Q: What is the target?

A: An allene oxide cyclase barrel-like domain-containing protein from Actinomycetes, possibly just one domain of it. The binder is an antibody Fv.

Q: The target reads: MATPIRLVSRRTRSTLPDMPTVGSTYVVLSDLFDDRGDAAGRGFATCSIVDVTAAGPVVAATMVLRLADGEIHYQRVFDRFGAYPRSGTGAILGGTGAYRDVLGEVEATWPDADQVDVVIHQVAGARG
The starting binder reads: VH: EVQLVESGGGLVQPGGSLRLSCAASGFTLSRYEMHWVRQAPGKGLEWVASIWPSFGVTYYADSVKGRFTISADTSKNTAYLQMNSLRAEDTAVYYCARAMGSFFTDDNREYWGQGTLVTVSS VL: DIQMTQSPSSLSASVGDRVTITCRASQSIDDELAWYQQKPGKAPKLLIYSASNLQSGVPSRFSGSRSGTDFTLTISSLQPEDFATYYCQQEYDAQYTFGQGTKVEIK

This is the structural model for those sequences.
Amino acid sequence: MATPIRLVSRRTRSTLPDMPTVGSTYVVLSDLFDDRGDAAGRGFATCSIVDVTAAGPVVAATMVLRLADGEIHYQRVFDRFGAYPRSGTGAILGGTGAYRDVLGEVEATWPDADQVDVVIHQVAGARG
Amino acid sequence: EVQLVESGGGLVQPGGSLRLSCAASGFTLSRYEMHWVRQAPGKGLEWVASIWPSFGVTYYADSVKGRFTISADTSKNTAYLQMNSLRAEDTAVYYCARAMGSFFTDDNREYWGQGTLVTVSS
Amino acid sequence: DIQMTQSPSSLSASVGDRVTITCRASQSIDDELAWYQQKPGKAPKLLIYSASNLQSGVPSRFSGSRSGTDFTLTISSLQPEDFATYYCQQEYDAQYTFGQGTKVEIK
């Protein structure tokens, strides 16, 4: 089992339009921090509104975490906005540089609307 | 300050129609799910309909499907409930309510209007 | 359809009493339950959302909890202003079903 990578993501920009529809896409930009609170990189999310249910919008997103020594890419669905804290998991799509062999899941926890606590759970020996 | 003001209630005969209005102030209506909830005299609360104005997505209670239409005019910051084919059992105070703004904003407050009375009687 | 069974339908209590009101959902609704207070001639007031989250401005004597499909509203020390009717509401699906209400009266 590899040691988890821990990051804090803070939103800096969202292009969510005022009157989105199902099928609308938007971007979310963020700053990344390590578990000491030091700057660790930038986050880039491409978000698509894929449904609206009784529980509200359903958003499919691809996240790119750009760190000093490579990137980690993951995807997940977001829903049930407004209930904080909330959490969920995403599938790691892969990585680059130091993270070229990354596999596993990302655990994301929202203590509030603007912050995501990100834990990257790597599967040891995934390439072995 | 946030306010919701219902209007358009009154006395109507069975089979008749009424249009209720919910005038919103102090917030942008398109950013919130809006609801109509009714309460017959001496009875409990019954949810009637909801709308996500920015998406145009609506939901209805089975008791009103096909007879009632919820809508919103974002340029007037107003939600509506068009009530057709009214029945005696539709007699109630009708409230509009704004849900918490969970997708667009961090506003965790819910607001209700004062209600408007609809009486369906011969 | 999700049914919400609220009990009791009424209760009598004195100022200072601990009051417990329950709702049972006919199926799992996760934490998607709200509690409302309503006084005669007034609109309902949201007390608790997402089963246990206290709405801003609501006194800390109110609390909500969940065990499976059973949800509880507790008033730890009843005050004169708490005599009202209380409703639960599921927000899990597009029926937004209310319980039938619990009237809390002065003993």
Where do they meet?

A: On strands and loops around target residues 16–20, 49–59 and 80–86. H: and L: mark the binder's heavy and light chains, each numbered sequentially; target residues have no prefix. Every structure and effect here comes from computation, not measurement.

Q: Do H:W52Y, H:F55L and L:Y92D make this a weaker binder?

A: Yes, predicted to be far weaker. In CDR-H2, H:W52 rests on V52, G56 and P57, and H:F55 on P20, T21, I49, V52 and P57, while L:Y92 grazes R80. The variant has no reliable pose, but smaller side chains plausibly underfill that nonpolar patch.

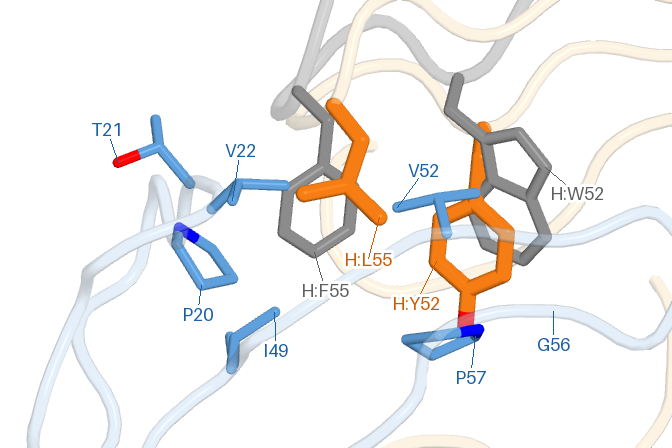
H:F55L and H:W52Y near P20, I49, V52 and P57, with old side chains gray, new ones orange and target residues blue. Here and below, any dashes link polar atoms that lie close in one sampled model; the text follows the consensus of the predictions, so the two can differ.

Q: After H:V57P, H:Y59G and H:D106E, how well does it bind?

A: Probably far less well, and no dependable pose emerges. H:V57 normally touches V52, H:Y59 hydrogen-bonds to that residue's backbone, and H:D106 lies against A113. Proline and glycine could disturb CDR-H2, though the edits cannot be separated.

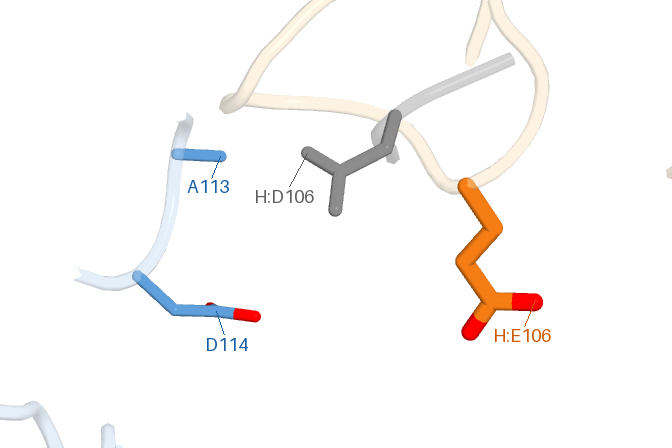
H:D106E beside A113 and D114, overlaid on the earlier pose.

Q: Do H:P53I and H:D106E compromise recognition?

A: Yes, recognition is predicted to suffer. H:I53 only brushes M19, as proline did. H:E106 loses the A113 contact while keeping a negative charge, which may suit nearby D114 poorly. Elsewhere in CDR-H3, H:F103 leaves I49 and H:F104 leaves P20.

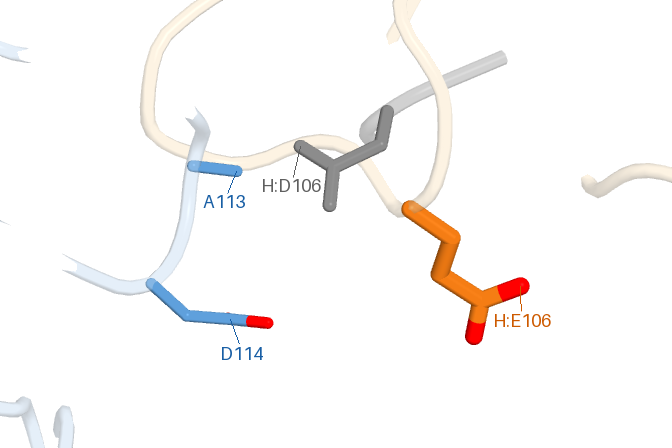
H:D106E with A113 and D114.

Q: Is binding enhanced by H:S30T with H:F103Y?

A: No, it is predicted to diminish. H:T30 sits more firmly on M19, but where H:F103 touches L16, I49, P57, V59 and F81, tyrosine keeps only L16 and F81. Its hydroxyl may be unwelcome in this greasy pocket.

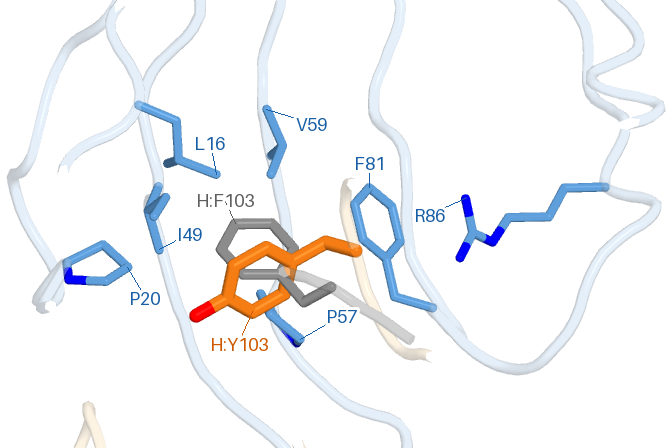
H:F103Y among L16, I49, P57, V59 and F81.

Q: Do H:F55I and H:V57F weaken the binder?

A: Yes, greatly, in the prediction, with no trustworthy pose. Both original residues lean on V52. Isoleucine may cover less than the H:F55 ring, or the new phenylalanine may crowd its neighbors.

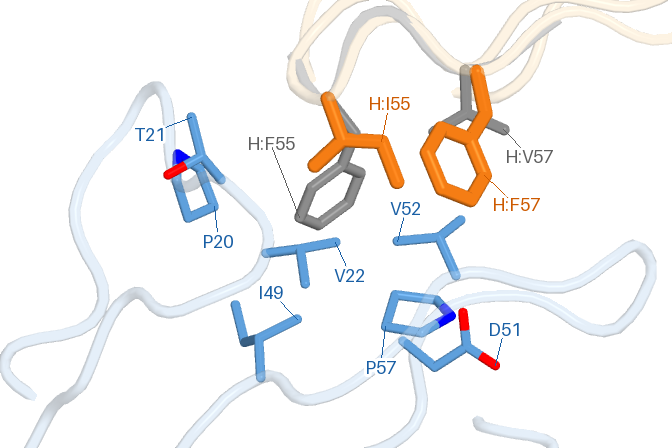
H:F55I and H:V57F near P20, I49, V52 and P57, overlaid on the earlier pose.

Q: How well does it bind after H:F55Q and L:Y96E?

A: Probably much less well, and the model cannot place it with confidence. Glutamine puts a polar group where H:F55 meets nonpolar surface, and glutamate replaces the tyrosine that hydrogen-bonds to A54's backbone. Either could be costly.

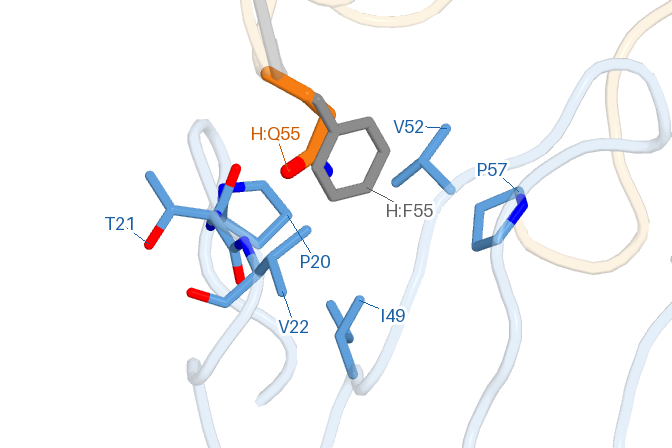
H:F55Q near P20, I49, V52 and P57, overlaid on the earlier pose.

Q: Do H:W52T and H:F103W compromise recognition?

A: Yes, severely, as modelled, leaving the pose uncertain. Threonine likely cannot span V52 to P57 as H:W52 does, while tryptophan may be too bulky for the H:F103 pocket.

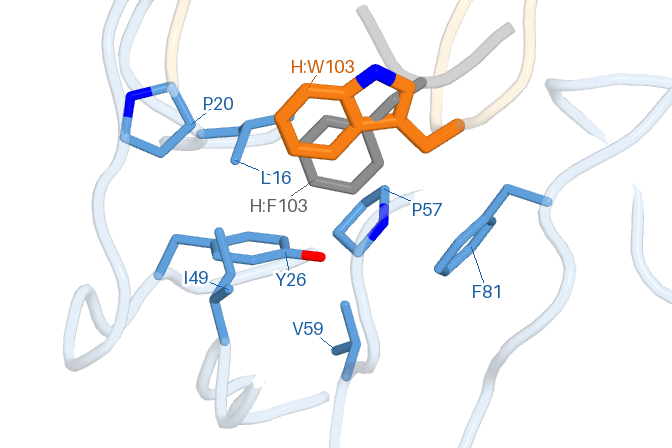
H:F103W with L16, I49, P57, V59 and F81.

Q: Is binding enhanced by H:Y59M, H:F104W and L:Y96W?

A: No, predicted binding is essentially unaltered. H:W104 keeps phenylalanine's contacts with L16 and P20. The two tyrosines' hydrogen bonds to V52 and A54 disappear, but new backbone bonds from L:Y92 to R80 and L:A94 to A54 may compensate. The starting design remains the current lead.

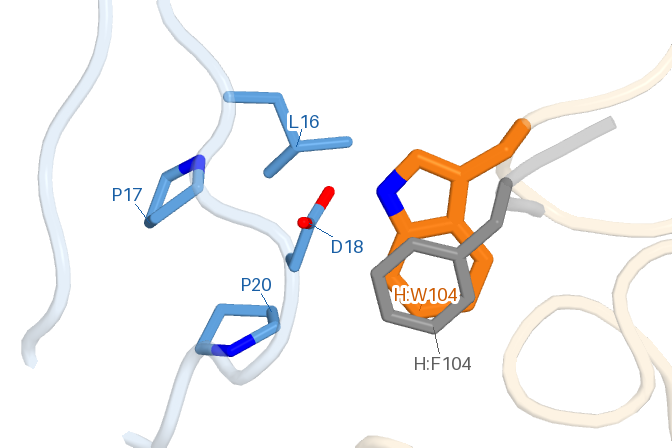
H:F104W beside L16 and P20.

Q: Do H:S54T, H:T58A and H:D106S make it weaker?

A: No, predicted binding is about unchanged, so the lead stays. H:T54 adds P20 to serine's M19 contact, and H:58 has no lasting contact either way. H:S106 removes the charge near D114 but loosens its hold on A113, perhaps an even trade.

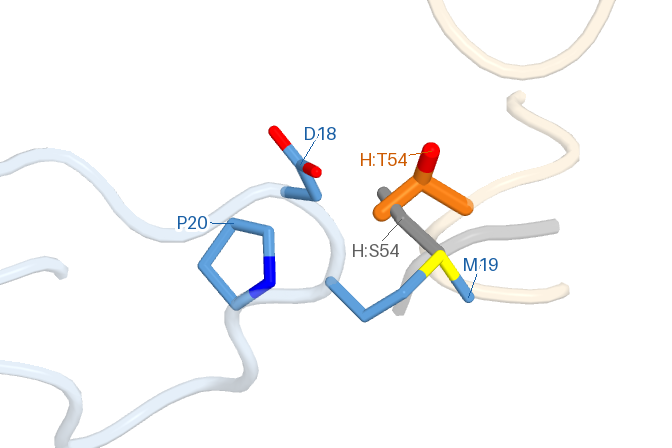
H:S54T next to D18, M19 and P20.

Q: After H:S54I and L:Y96F, how well does it bind?

A: Probably better, and this variant becomes the current lead. H:I54 reaches both M19 and P20, while L:F96 trades a hydrogen bond for packing against A54. Threonine also reached P20 without an overall gain, so any benefit may come from isoleucine's greater hydrophobicity, from L:F96, or both.

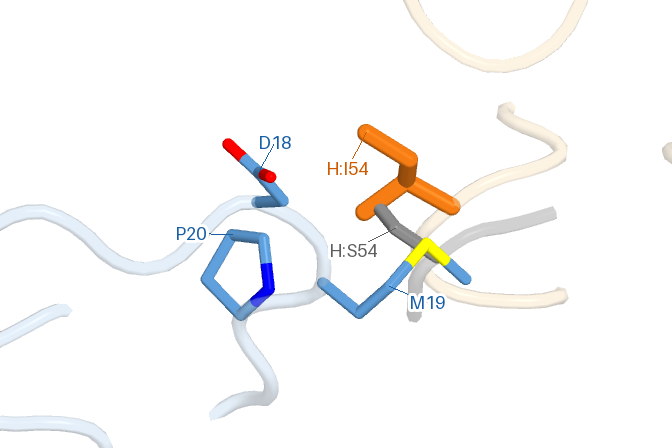
H:S54I next to D18, M19 and P20.

Q: Do H:F104L and L:S50N compromise recognition?

A: Yes, recognition is computed to fall below the current lead's. H:L104 keeps L16 but loses P20, which both aromatic residues could reach, suggesting that size matters. L:N50 merely skims A83, as serine did, and now P85.

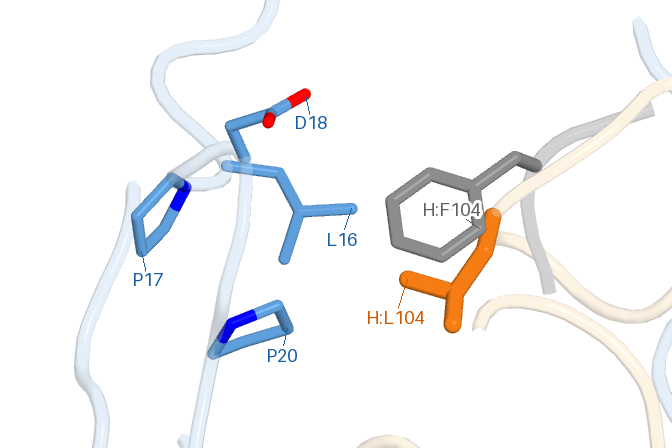
H:F104L beside L16 and P20.

Q: Is binding enhanced by H:T105L, L:N53I and L:F96L?

A: No, it is predicted to drop sharply. H:L105 gains a contact with R11 and L:I53 settles onto P85, but L:L96 loses A54 and H:W52 slips off V52. A ring at L:96 may help support this part of the interface.

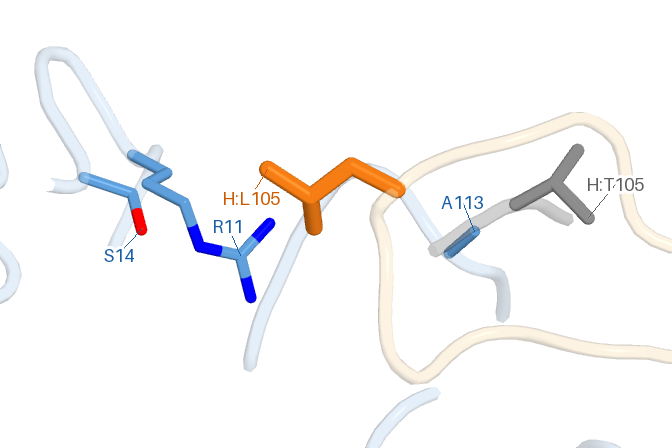
H:T105L with R11, S14 and A113.

Q: Do H:E33Q, L:S50N and L:E91L make it a weaker binder?

A: No, a stronger one by prediction, and the new lead. Three glancing contacts become hydrogen bonds: H:Q33 to A54's backbone, L:N50 to A83's backbone, and L:L91's own backbone to R80. H:W52 also bonds to A54. An amide can donate to a backbone carbonyl, as glutamate normally cannot. Since L:S50N also appears in a poorer variant, its value may depend on its partners.

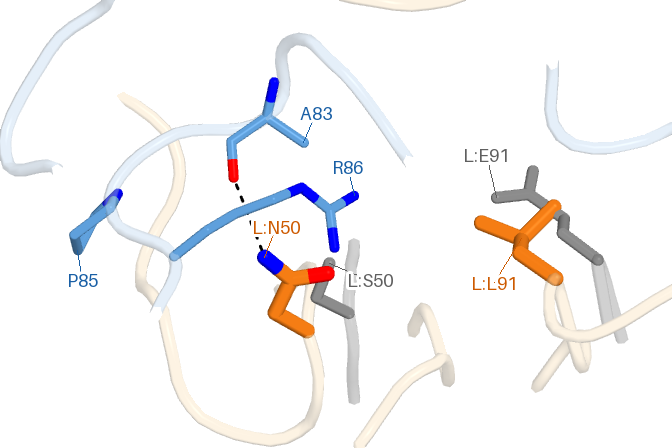
L:S50N and L:E91L with A83, P85 and R86.

Q: After H:T58A and H:G101R, how well does it bind?

A: Probably better, so it takes the lead. H:A58, like threonine, stays clear of the target. Glycine at H:101 only brushed G82 and A83; arginine lies against A55, despite R80's like charge nearby. The flanking H:M100 and H:S102 gain backbone bonds to A83 and F81, while the H:R31–D18 salt bridge and the H:I54–M19 contact go. A reseated CDR-H3 is a plausible cause, though neither edit is isolated.

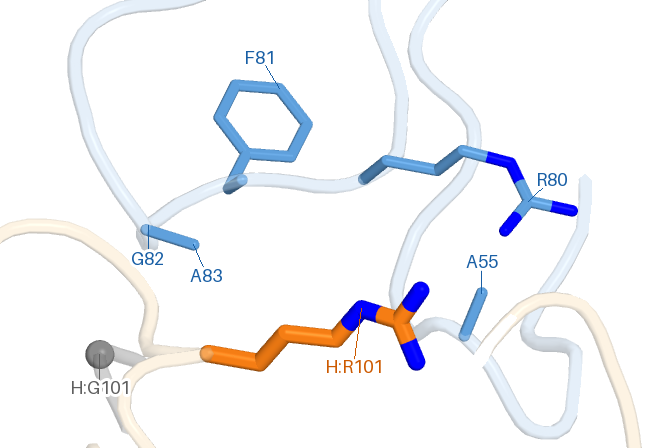
H:G101R with A55, R80, F81, G82 and A83.

Q: Which design is best overall?

A: That last one, with a confident modelled interface and far better predicted binding than the start. It carries H:E33Q, H:S54I, H:T58A, H:G101R, L:S50N, L:E91L and L:Y96F: VH: EVQLVESGGGLVQPGGSLRLSCAASGFTLSRYQMHWVRQAPGKGLEWVASIWPIFGVAYYADSVKGRFTISADTSKNTAYLQMNSLRAEDTAVYYCARAMRSFFTDDNREYWGQGTLVTVSS VL: DIQMTQSPSSLSASVGDRVTITCRASQSIDDELAWYQQKPGKAPKLLIYNASNLQSGVPSRFSGSRSGTDFTLTISSLQPEDFATYYCQQLYDAQFTFGQGTKVEIK

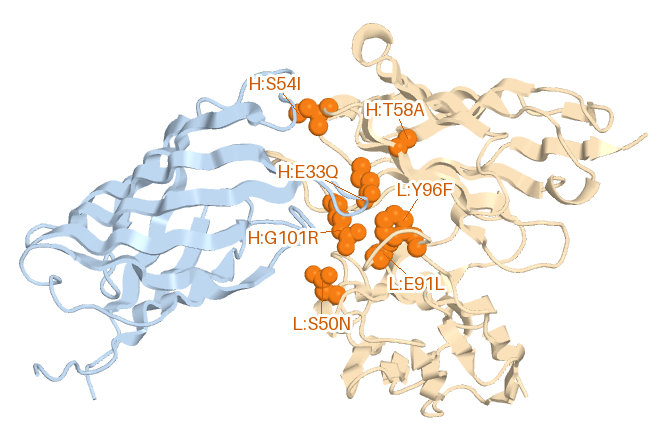
The final complex, with the target pale blue, the binder pale orange and changed side chains as orange spheres.

Q: What does this target want from a binder?

A: The predictions favor an aromatic core: H:W52 over A55 to P57, H:F55 against P20, I49 and V52, H:F103 among L16, P57, V59 and F81, and a large ring at H:104 on L16. Around it, they favor nonpolar H:I54 on P20 and L:F96 on A54, with L:E32 pairing with R80 and R86.

They also favor hydrogen bonds to the target's backbone: at A54 from H:Q33, H:W52 and H:Y59, and at F81, A83 and Y84 from CDR-H3, L:Y49 and L:N50.

They argue against replacing H:W52, H:F55 or H:F103, shrinking H:104, removing the ring at L:96, or putting glutamate at H:106. Each lesson is an inference from edits made in combination.